Designing a minibinder for a MepB family protein

The target is a MepB family protein from a Chlamydiia bacterium.

Target sequence: MQSDDIHLDFVRARQLAYETSGLHLNNIRREVESAEYGACEFRLGGKLCKFRVGKVTPKKMGFFITIWKRDGVGPIMPYDLTDPVDLFVFSACTSQHFGQFVFPKAVLHEKGILSREGIGGKRALRVYPPWVLAPNRQAKKTQGWQVQYFFEIPTTIPVESARIRQLFFSKE

Starting binder sequence: QLDAEELKRAFRSLEREYIEQLAENSDDEDDDDDEKDRRKEEERLDRFFRFLYREYQRELRRLRR

Predicted structure:
């Protein structure tokens, strides 16, 4: 089991993207049970944000994201629209690309990922950053709406601070 | 004979392994027609995890006498 520390993706994004865009994160806390998925949470103003790191898998394009919660000692379950989480931040990183999705909870509920009052939802999803060649029509459709919530963290030029602020502070 | 903490770790390990296998072996549902089938699969998964949890609790009580 890796790491008593916050995942490197988060640390790098904080340094290269969040701080440089004027985001002041508070109460950063590692989530021990999901640490293998880079799990942590943090506050940004009045918003509670959940962070996860995507995995590349051998058979499919894009990144696999696990996104579940556990209430006490019970089974894993989807997050719910009524949970006090406002934003979900999913990190995607390869040797050549780095970037993150910032999904409002309402969008994830609209797309069937969050449950409402215990009905529906998913424990995982696949995300497609803009550099991924989507293999079929369905993946392209999914990529199309997902990239509207994506920002890149380039290594050689500054990040697009206005877009990052827009994504984290958007009401939608 | 497993103790209660070993049993808890085993239960949680099975949950993680199942999620990982889902990522490796199943097609992700990427279109609207497949979302209804995916929702039914998630409901089945929810029932499976709740069943597994009940069996874990039963075994835990047996270990405590």
């Amino acid at each position: 089991m890796q790491s008593d520390d916050i995942h490197l993706d988060f640390v790098r994004a904080r340094q290269l993207a969040y701080e440089t865009s004027g985001l002041h994160l508070n109460n950063i806390r590692r989530e021990v049970e999901s640490a293998e998925y880079g799990a942590c949470e943090f506050r940004l103003g009045g918003k509670l944000c959940k962070f996860r790191v995507g995995k590349v898998t051998p058979k499919k394009m894009g990144f696999f994201i696990t996104i579940w919660k556990r209430d006490g000692v019970g089974p894993i379950m989807p997050y719910d629209l009524t949970d006090p989480v406002d934003l979900f931040v999913f990190s995607a990183c390869t040797s050549q690309h780095f970037g993150q999705f910032v999904f409002p909870k309402a969008v994830l509920h609209e797309k069937g990922i969050l449950s409402r009052e215990g009905i529906g939802g998913k424990r995982a999803l696949r995300v497609y950053p803009p550099w991924v060649l989507a293999p079929n029509r369905q993946a392209k459709k999914t990529q199309g709406w997902q990239v509207q919530y994506f920002f890149e963290i380039p290594t050689t030029i500054p990040v697009e601070s206005a877009r990052i602020r827009q994504l984290f502070f958007s009401k939608e | 004979q497993l103790d209660a903490e070993e049993l808890k770790r085993a239960f949680r390990s099975l949950e993680r392994e199942y999620i990982e296998q889902l990522a490796e072996n199943s097609d992700d549902e990427d279109d609207d027609d497949d979302e209804k089938d995916r929702r039914k699969e998630e409901e089945r998964l929810d029932r499976f995890f709740r069943f597994l949890y009940r069996e874990y609790q039963r075994e835990l009580r047996r270990l405590r006498r």

All structures here are modeled, and every effect on binding is a prediction drawn from them, not a measurement.

1. The parent, meaning the best design so far, is at first the starting binder. In its first helix, R12 forms a salt bridge with target E33 and lies against the like-charged target R70. Its E35, in the second helix, makes no lasting contact. After R12A/E35T, does the binder bind more or less avidly? Prediction: Less avidly, it seems. The mutant cannot be placed on the target with confidence, so its contacts are unknown. Losing the salt bridge is a plausible cause, but the two mutations are not tested separately.

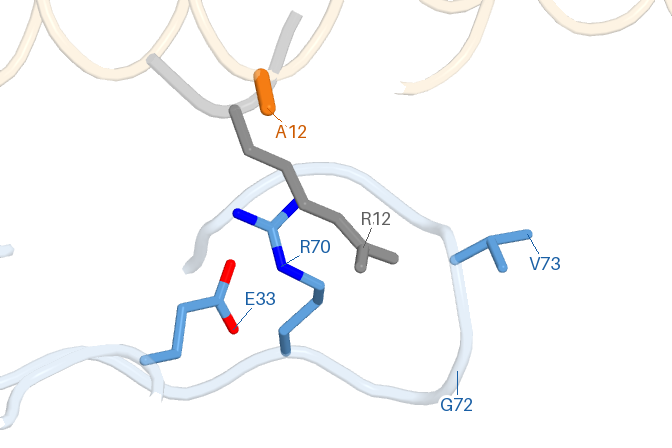
Binder mutation R12A near target E33 and R70, with the old side chain gray, the new one orange and target residues blue. Throughout, dashed lines are the polar contacts of just the one model drawn; the description keeps to bonds found in a majority of the models.

2. Binder D30, in the loop between the helices, grazes target N136 and Q138, while Y53 in the second helix rests on the target's V73–P75 loop. Could D30E/Y53F weaken the interaction? Prediction: Unlikely; it should strengthen it. E30 only brushes Q138, and F53 keeps the tyrosine's contacts. A ring without a hydroxyl may suit this largely nonpolar patch, though either mutation could be responsible. This mutant becomes the parent.

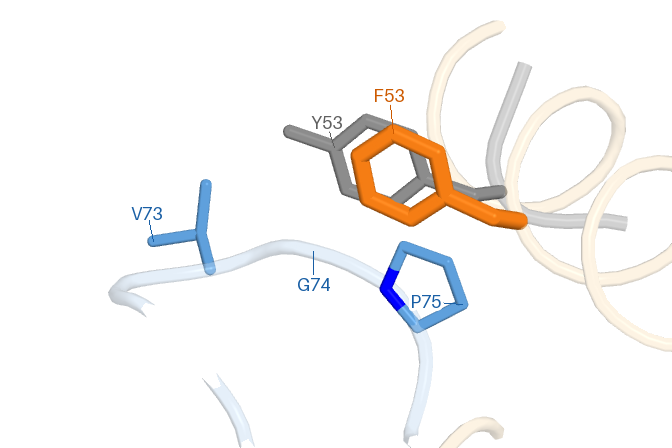
Binder mutation Y53F beside target V73, G74 and P75.

3. Binder R12 still pairs with target E33 and touches R70. Binder E20, also in the first helix, hydrogen bonds to target Y37 and forms a salt bridge with K55, but sits near the like-charged E36. Would one anticipate R12L/E20Q to bind less well than the parent? Prediction: Yes, weaker binding is anticipated. L12 hardly reaches E33 and R70, and Q20 merely skims E36. The lost polar bonds probably outweigh any relief from charge repulsion.

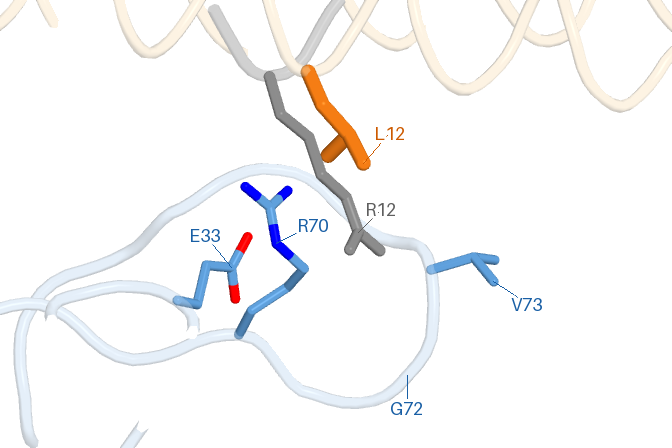
Binder mutation R12L near target E33 and R70.

4. Binder S26, at the start of the loop, makes only glancing contact with target K60. Does the S26V mutant bind less well than the parent? Prediction: Yes, less well. V26 finds no stable partner, and binder R12 no longer lies snugly against target E33. In this pose, valine seems to add a hydrophobic group without finding a surface to bury it against.

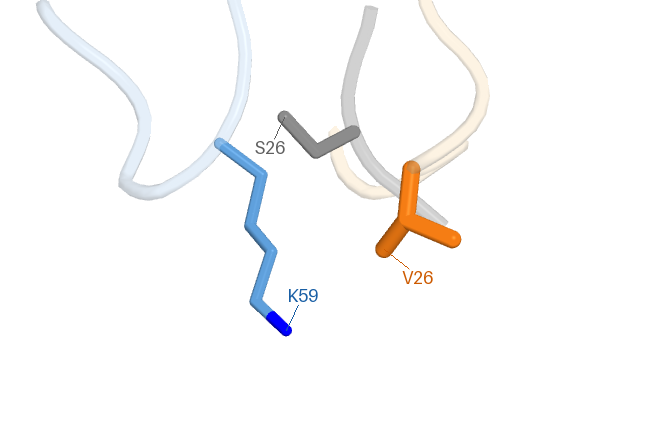
Binder mutation S26V near target K59, with the old binder laid onto the new pose.

5. Binder F49, in the second helix, lies against target I76 and R123. Is the effect of F49Y on affinity enhancing, neutral or detrimental? Prediction: Enhancing. Y49 keeps those contacts, reaches P75 and hydrogen bonds to the backbone of I76. The pose shifts: binder Y18 now meets target I76 and hydrogen bonds to R123, while binder R12 loses some packing and E15 gives up its own bond to the I76 backbone. Tyrosine likely suits this spot because it adds a backbone bond with little extra bulk. F49Y is carried forward.

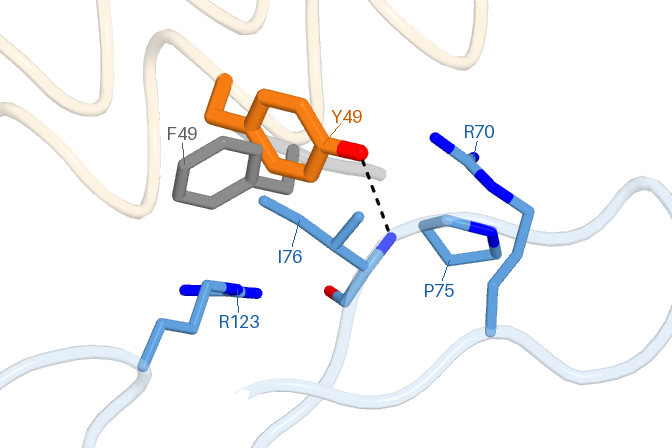
Binder mutation F49Y among target R70, P75, I76 and R123.

6. In the binder's first helix, I19 nestles against target F64 and I76, and A23 touches F64 while its backbone bonds to target R126. After I19N/A23S, does the binder bind more or less avidly? Prediction: Far less avidly, it seems. N19 hydrogen bonds to target R123 and S23 to the backbone of A124, but both leave F64, as do binder L22 and S26. The new polar bonds appear to be a poor exchange for the hydrophobic cluster. The parent is kept.

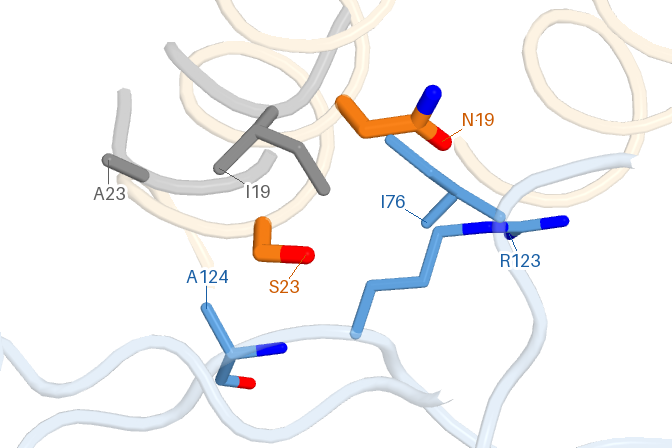
Binder mutations I19N/A23S near target I76, R123 and A124, with the old binder laid onto the new pose.

7. In the parent's shifted pose, loop residue S26 touches target F64 and R126 and hydrogen bonds to R126. Could S26V weaken the interaction in this setting? Prediction: Yes, it likely weakens it. V26 contacts target K60 and R126 and bonds to K60 through its backbone, but misses F64. Binder D28 and E30 also lose hydrogen bonds to target Y128 and the R137 backbone, respectively. This loop may be unable to seat a branched side chain without disturbing its neighbors.

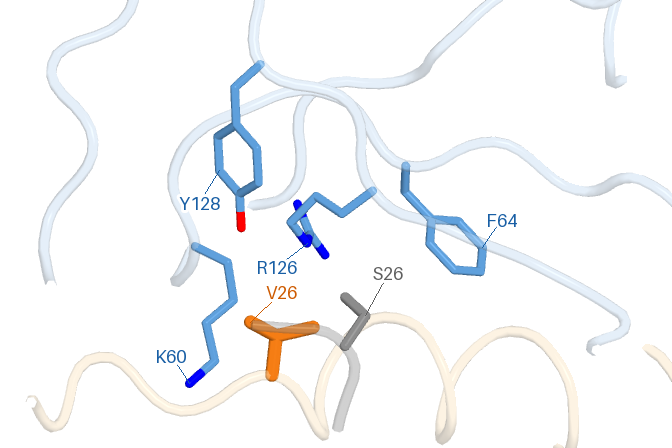
Binder mutation S26V among target K60, F64, R126 and Y128.

8. Binder E29, in the loop, only brushes target N136 and Q138. Would one anticipate E29S to bind less well than the parent? Prediction: No, comparable binding is anticipated. S29 touches the same residues just as lightly, suggesting that this side chain contributes little. Binder L22 slips off target F64 and E30 loses its bond to the R137 backbone, with no evident cost. The mutation is not kept.

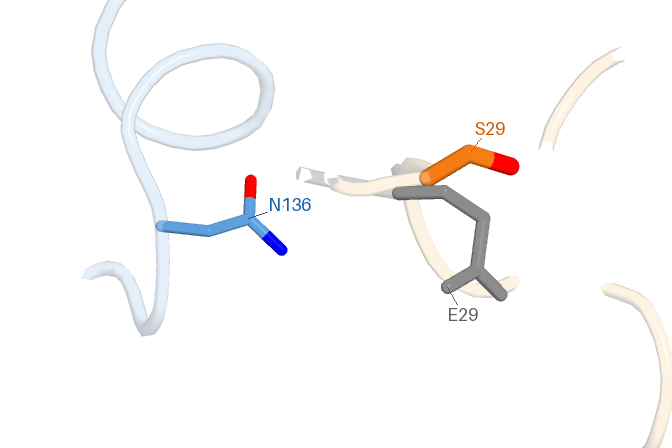
Binder mutation E29S near target N136.

9. Binder R38, in the second helix, sits near the like-charged target K122. Does the R38D mutant bind less well than the parent? Prediction: Yes, less well. D38 forms no salt bridge with K122, nor any other lasting contact, and binder E30 loses its hold on target N136 and R137. The local contacts do not explain the result, though another negative charge near the binder's very acidic loop might unsettle it.

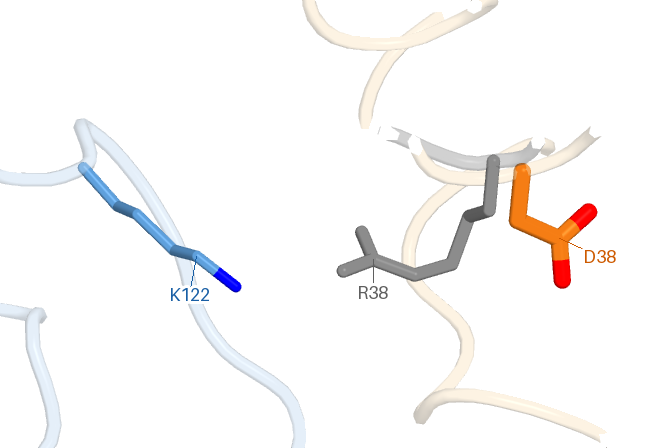
Binder mutation R38D near target K122.

10. In the binder's loop, S26 touches target F64 and hydrogen bonds to R126, while D27 forms salt bridges with target K60 and R126. Is the effect of S26V/D27G on affinity enhancing, neutral or detrimental? Prediction: Enhancing. G27 gives up the salt bridges, but V26 settles against target strand residues F64, A124, L125 and R126, bonding to R126 through its backbone. Binder I19 also reaches target W68. Since S26V alone does worse in this same parent, glycine probably supplies the room or backbone freedom needed to seat valine. D27G is not tested alone, and the pair is carried forward.

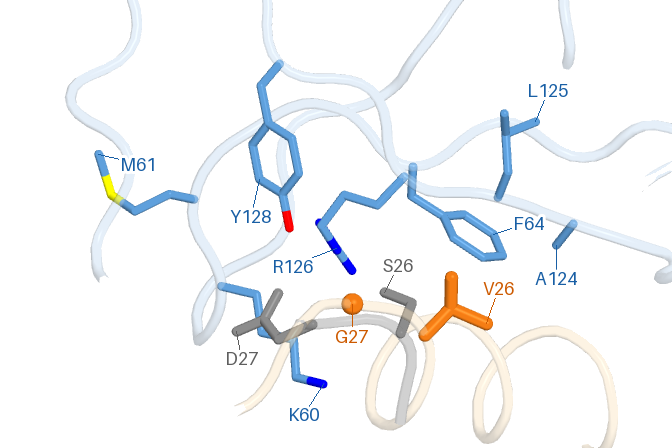
Binder mutations S26V/D27G with target K60, F64, A124, L125 and R126.

11. In the binder's first helix, R9 has no regular partner, and N25 bonds to target K60 through its backbone. After R9A/N25V, does the binder bind more or less avidly? Prediction: Apparently neither; binding looks unchanged. A9 stays clear of the target and V25 grazes K60. Binder R16 gains a salt bridge with target E36, while I19 leaves W68. Neither original side chain seems essential, and the parent stays.

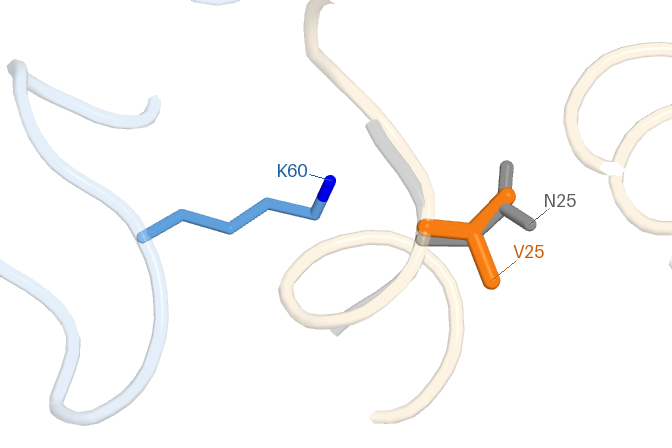
Binder mutation N25V near target K60.

12. Binder E24, near the end of the first helix, scarcely touches target K60. Could E24A weaken the interaction? Prediction: Unlikely; it should stay similar. A24 makes the same faint contact. The glutamate has no salt bridge to lose, which probably explains why trimming it matters so little. The parent is unchanged.

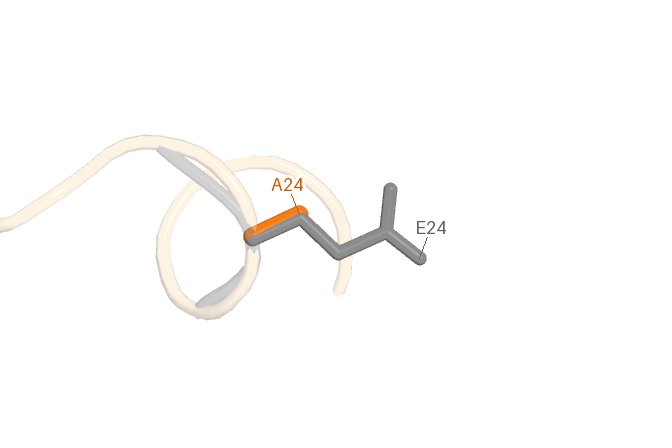
Binder mutation E24A, with no target residue close enough to be drawn.

13. Binder Y49, in the second helix, fits against target P75, I76 and R123 and hydrogen bonds to the I76 backbone. Would one anticipate Y49W to bind less well than the parent? Prediction: Yes, much weaker binding is anticipated. W49 makes no stable contact, binder F53 leaves target G74, and V26 leaves A124. New contacts from the first helix do not compensate. Tryptophan lacks the hydroxyl and is probably too bulky for a site that accepts phenylalanine and favors tyrosine.

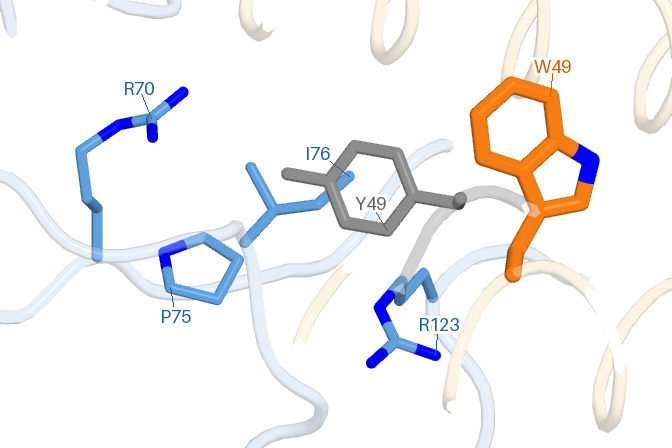
Binder mutation Y49W near target R70, P75, I76 and R123.

14. In the binder's first helix, A23 touches target F64, and the backbones of A23 and N25 bond to target R126 and K60, respectively. Does the A23M/N25K mutant bind less well than the parent? Prediction: Yes, less well. Both backbone bonds survive and M23 contacts target T57 as well as F64, but binder I19 loses F64. Methionine may crowd the cluster, or lysine may be unwelcome beside the positive K60; this mutant cannot distinguish the two.

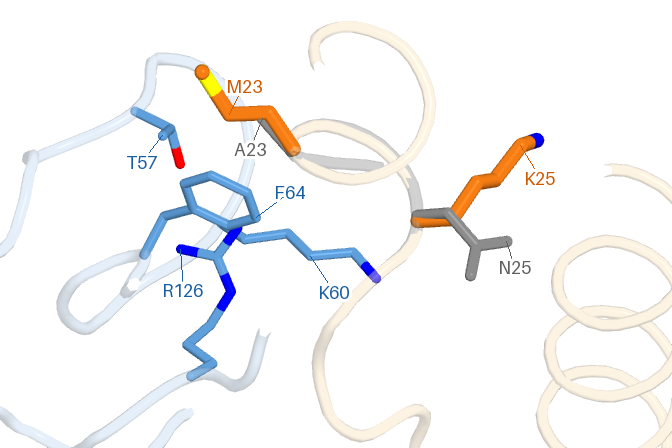
Binder mutations A23M/N25K with target T57, K60, F64 and R126.

15. Binder loop residue D28 hydrogen bonds to target Y128 and T142, lies against Y128, Q138 and A139, and bonds to N136 through its backbone. Binder R38 remains near target K122. Is the effect of D28N/R38M on affinity enhancing, neutral or detrimental? Prediction: Detrimental. N28 keeps only the backbone bond, and M38 has no steady partner. Binder V26 also loses its packing against target R126, and E29 its salt bridge with K60. A looser loop may be the cause, but neither mutation can be singled out.

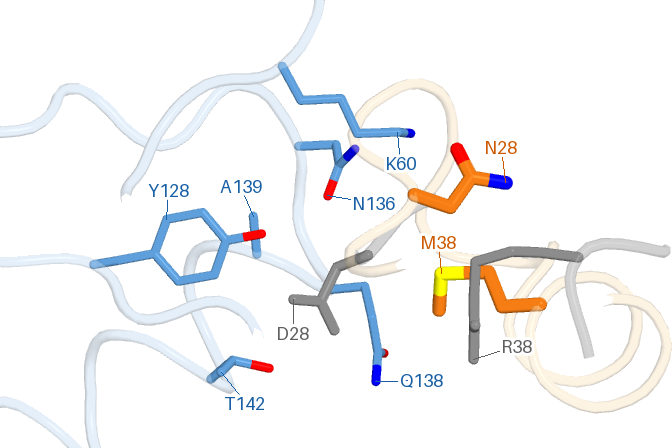
Binder mutations D28N/R38M, with target residues including Y128, N136, Q138 and T142.

16. The parent still has D28 bonded to target Y128, N136 and T142, and R38 near target K122. After D28P/R38D, does the binder bind more or less avidly? Prediction: Less avidly, it seems. P28 rests against target N136, Q138 and A139 without the aspartate's hydrogen bonds, and D38 again finds no partner. Binder V26 and E30 lose packing against target R126 and N136, respectively. R38D is unfavorable alone in an earlier parent, so proline need not be the cause.

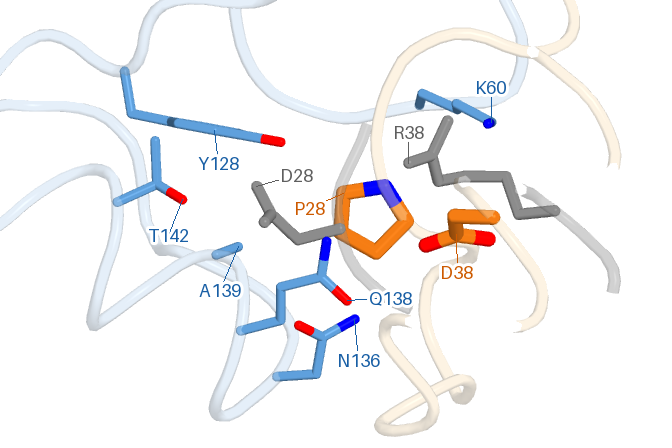
Binder mutations D28P/R38D, with target residues including Y128, N136, Q138 and A139.

17. Binder N25, at the end of the first helix, bonds to target K60 through its backbone, and D28 in the loop bonds to target Y128, N136 and T142. Could N25V/D28P weaken the interaction? Prediction: Unlikely; it should stay similar. V25 and P28 keep the backbone bonds, P28 lies against target Q138 and A139, and binder G27 gains a backbone bond to K60. Proline's packing and rigidity may offset the lost side-chain bonds. This tolerance points toward R38D as the liability in the previous mutant. The parent is retained.

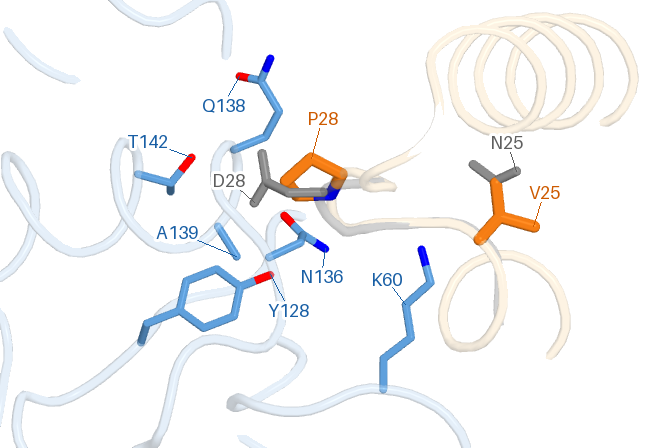
Binder mutations N25V/D28P, with target residues including K60, N136, Q138 and A139.

The best design overall is mutant 10, which carries S26V/D27G/D30E/F49Y/Y53F. It is predicted to bind far better than the starting binder, and its interface is modeled with confidence.

Final binder sequence: QLDAEELKRAFRSLEREYIEQLAENVGDEEDDDDEKDRRKEEERLDRFYRFLFREYQRELRRLRR

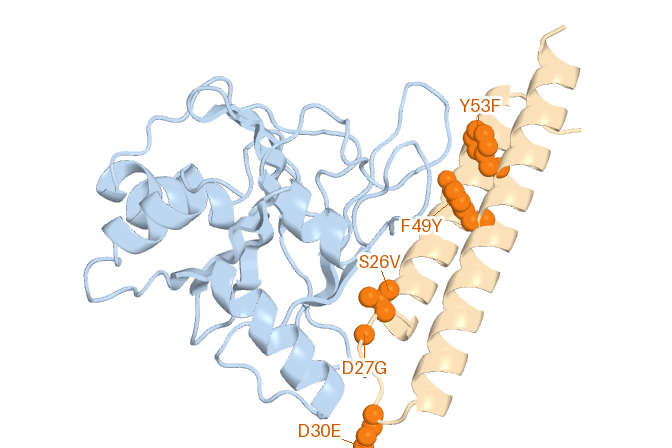
The final complex, with the target pale blue, the binder pale orange and the side chains that differ from the start as orange spheres.

The predictions favor a binder that covers two nonpolar patches on this target. Around target F64, they favor hydrophobic side chains of modest size: binder I19, L22, A23 and V26, with the valine accompanied by G27. Along target G74–I76 and R123, they favor aromatic rings: binder Y18, F53 and especially Y49, whose hydroxyl can reach the I76 backbone.

Around these patches, the favored design pairs binder R12, E15, E42 and D46 with target E33, R70, K122 and R123, respectively. Binder position 28 meets the target helix at Q138 and A139 with aspartate, though proline is tolerated alongside V25. Binder positions 9, 24, 25 and 29 accept the alanine, valine or serine substitutions tried there.

The predictions argue against tryptophan at binder position 49, polar residues at 19 and 23 together, and V26 without G27. They also favor keeping binder R12 and R38: despite the like charges nearby, every mutant that replaces either is predicted to bind less well, although most of these carry a second mutation.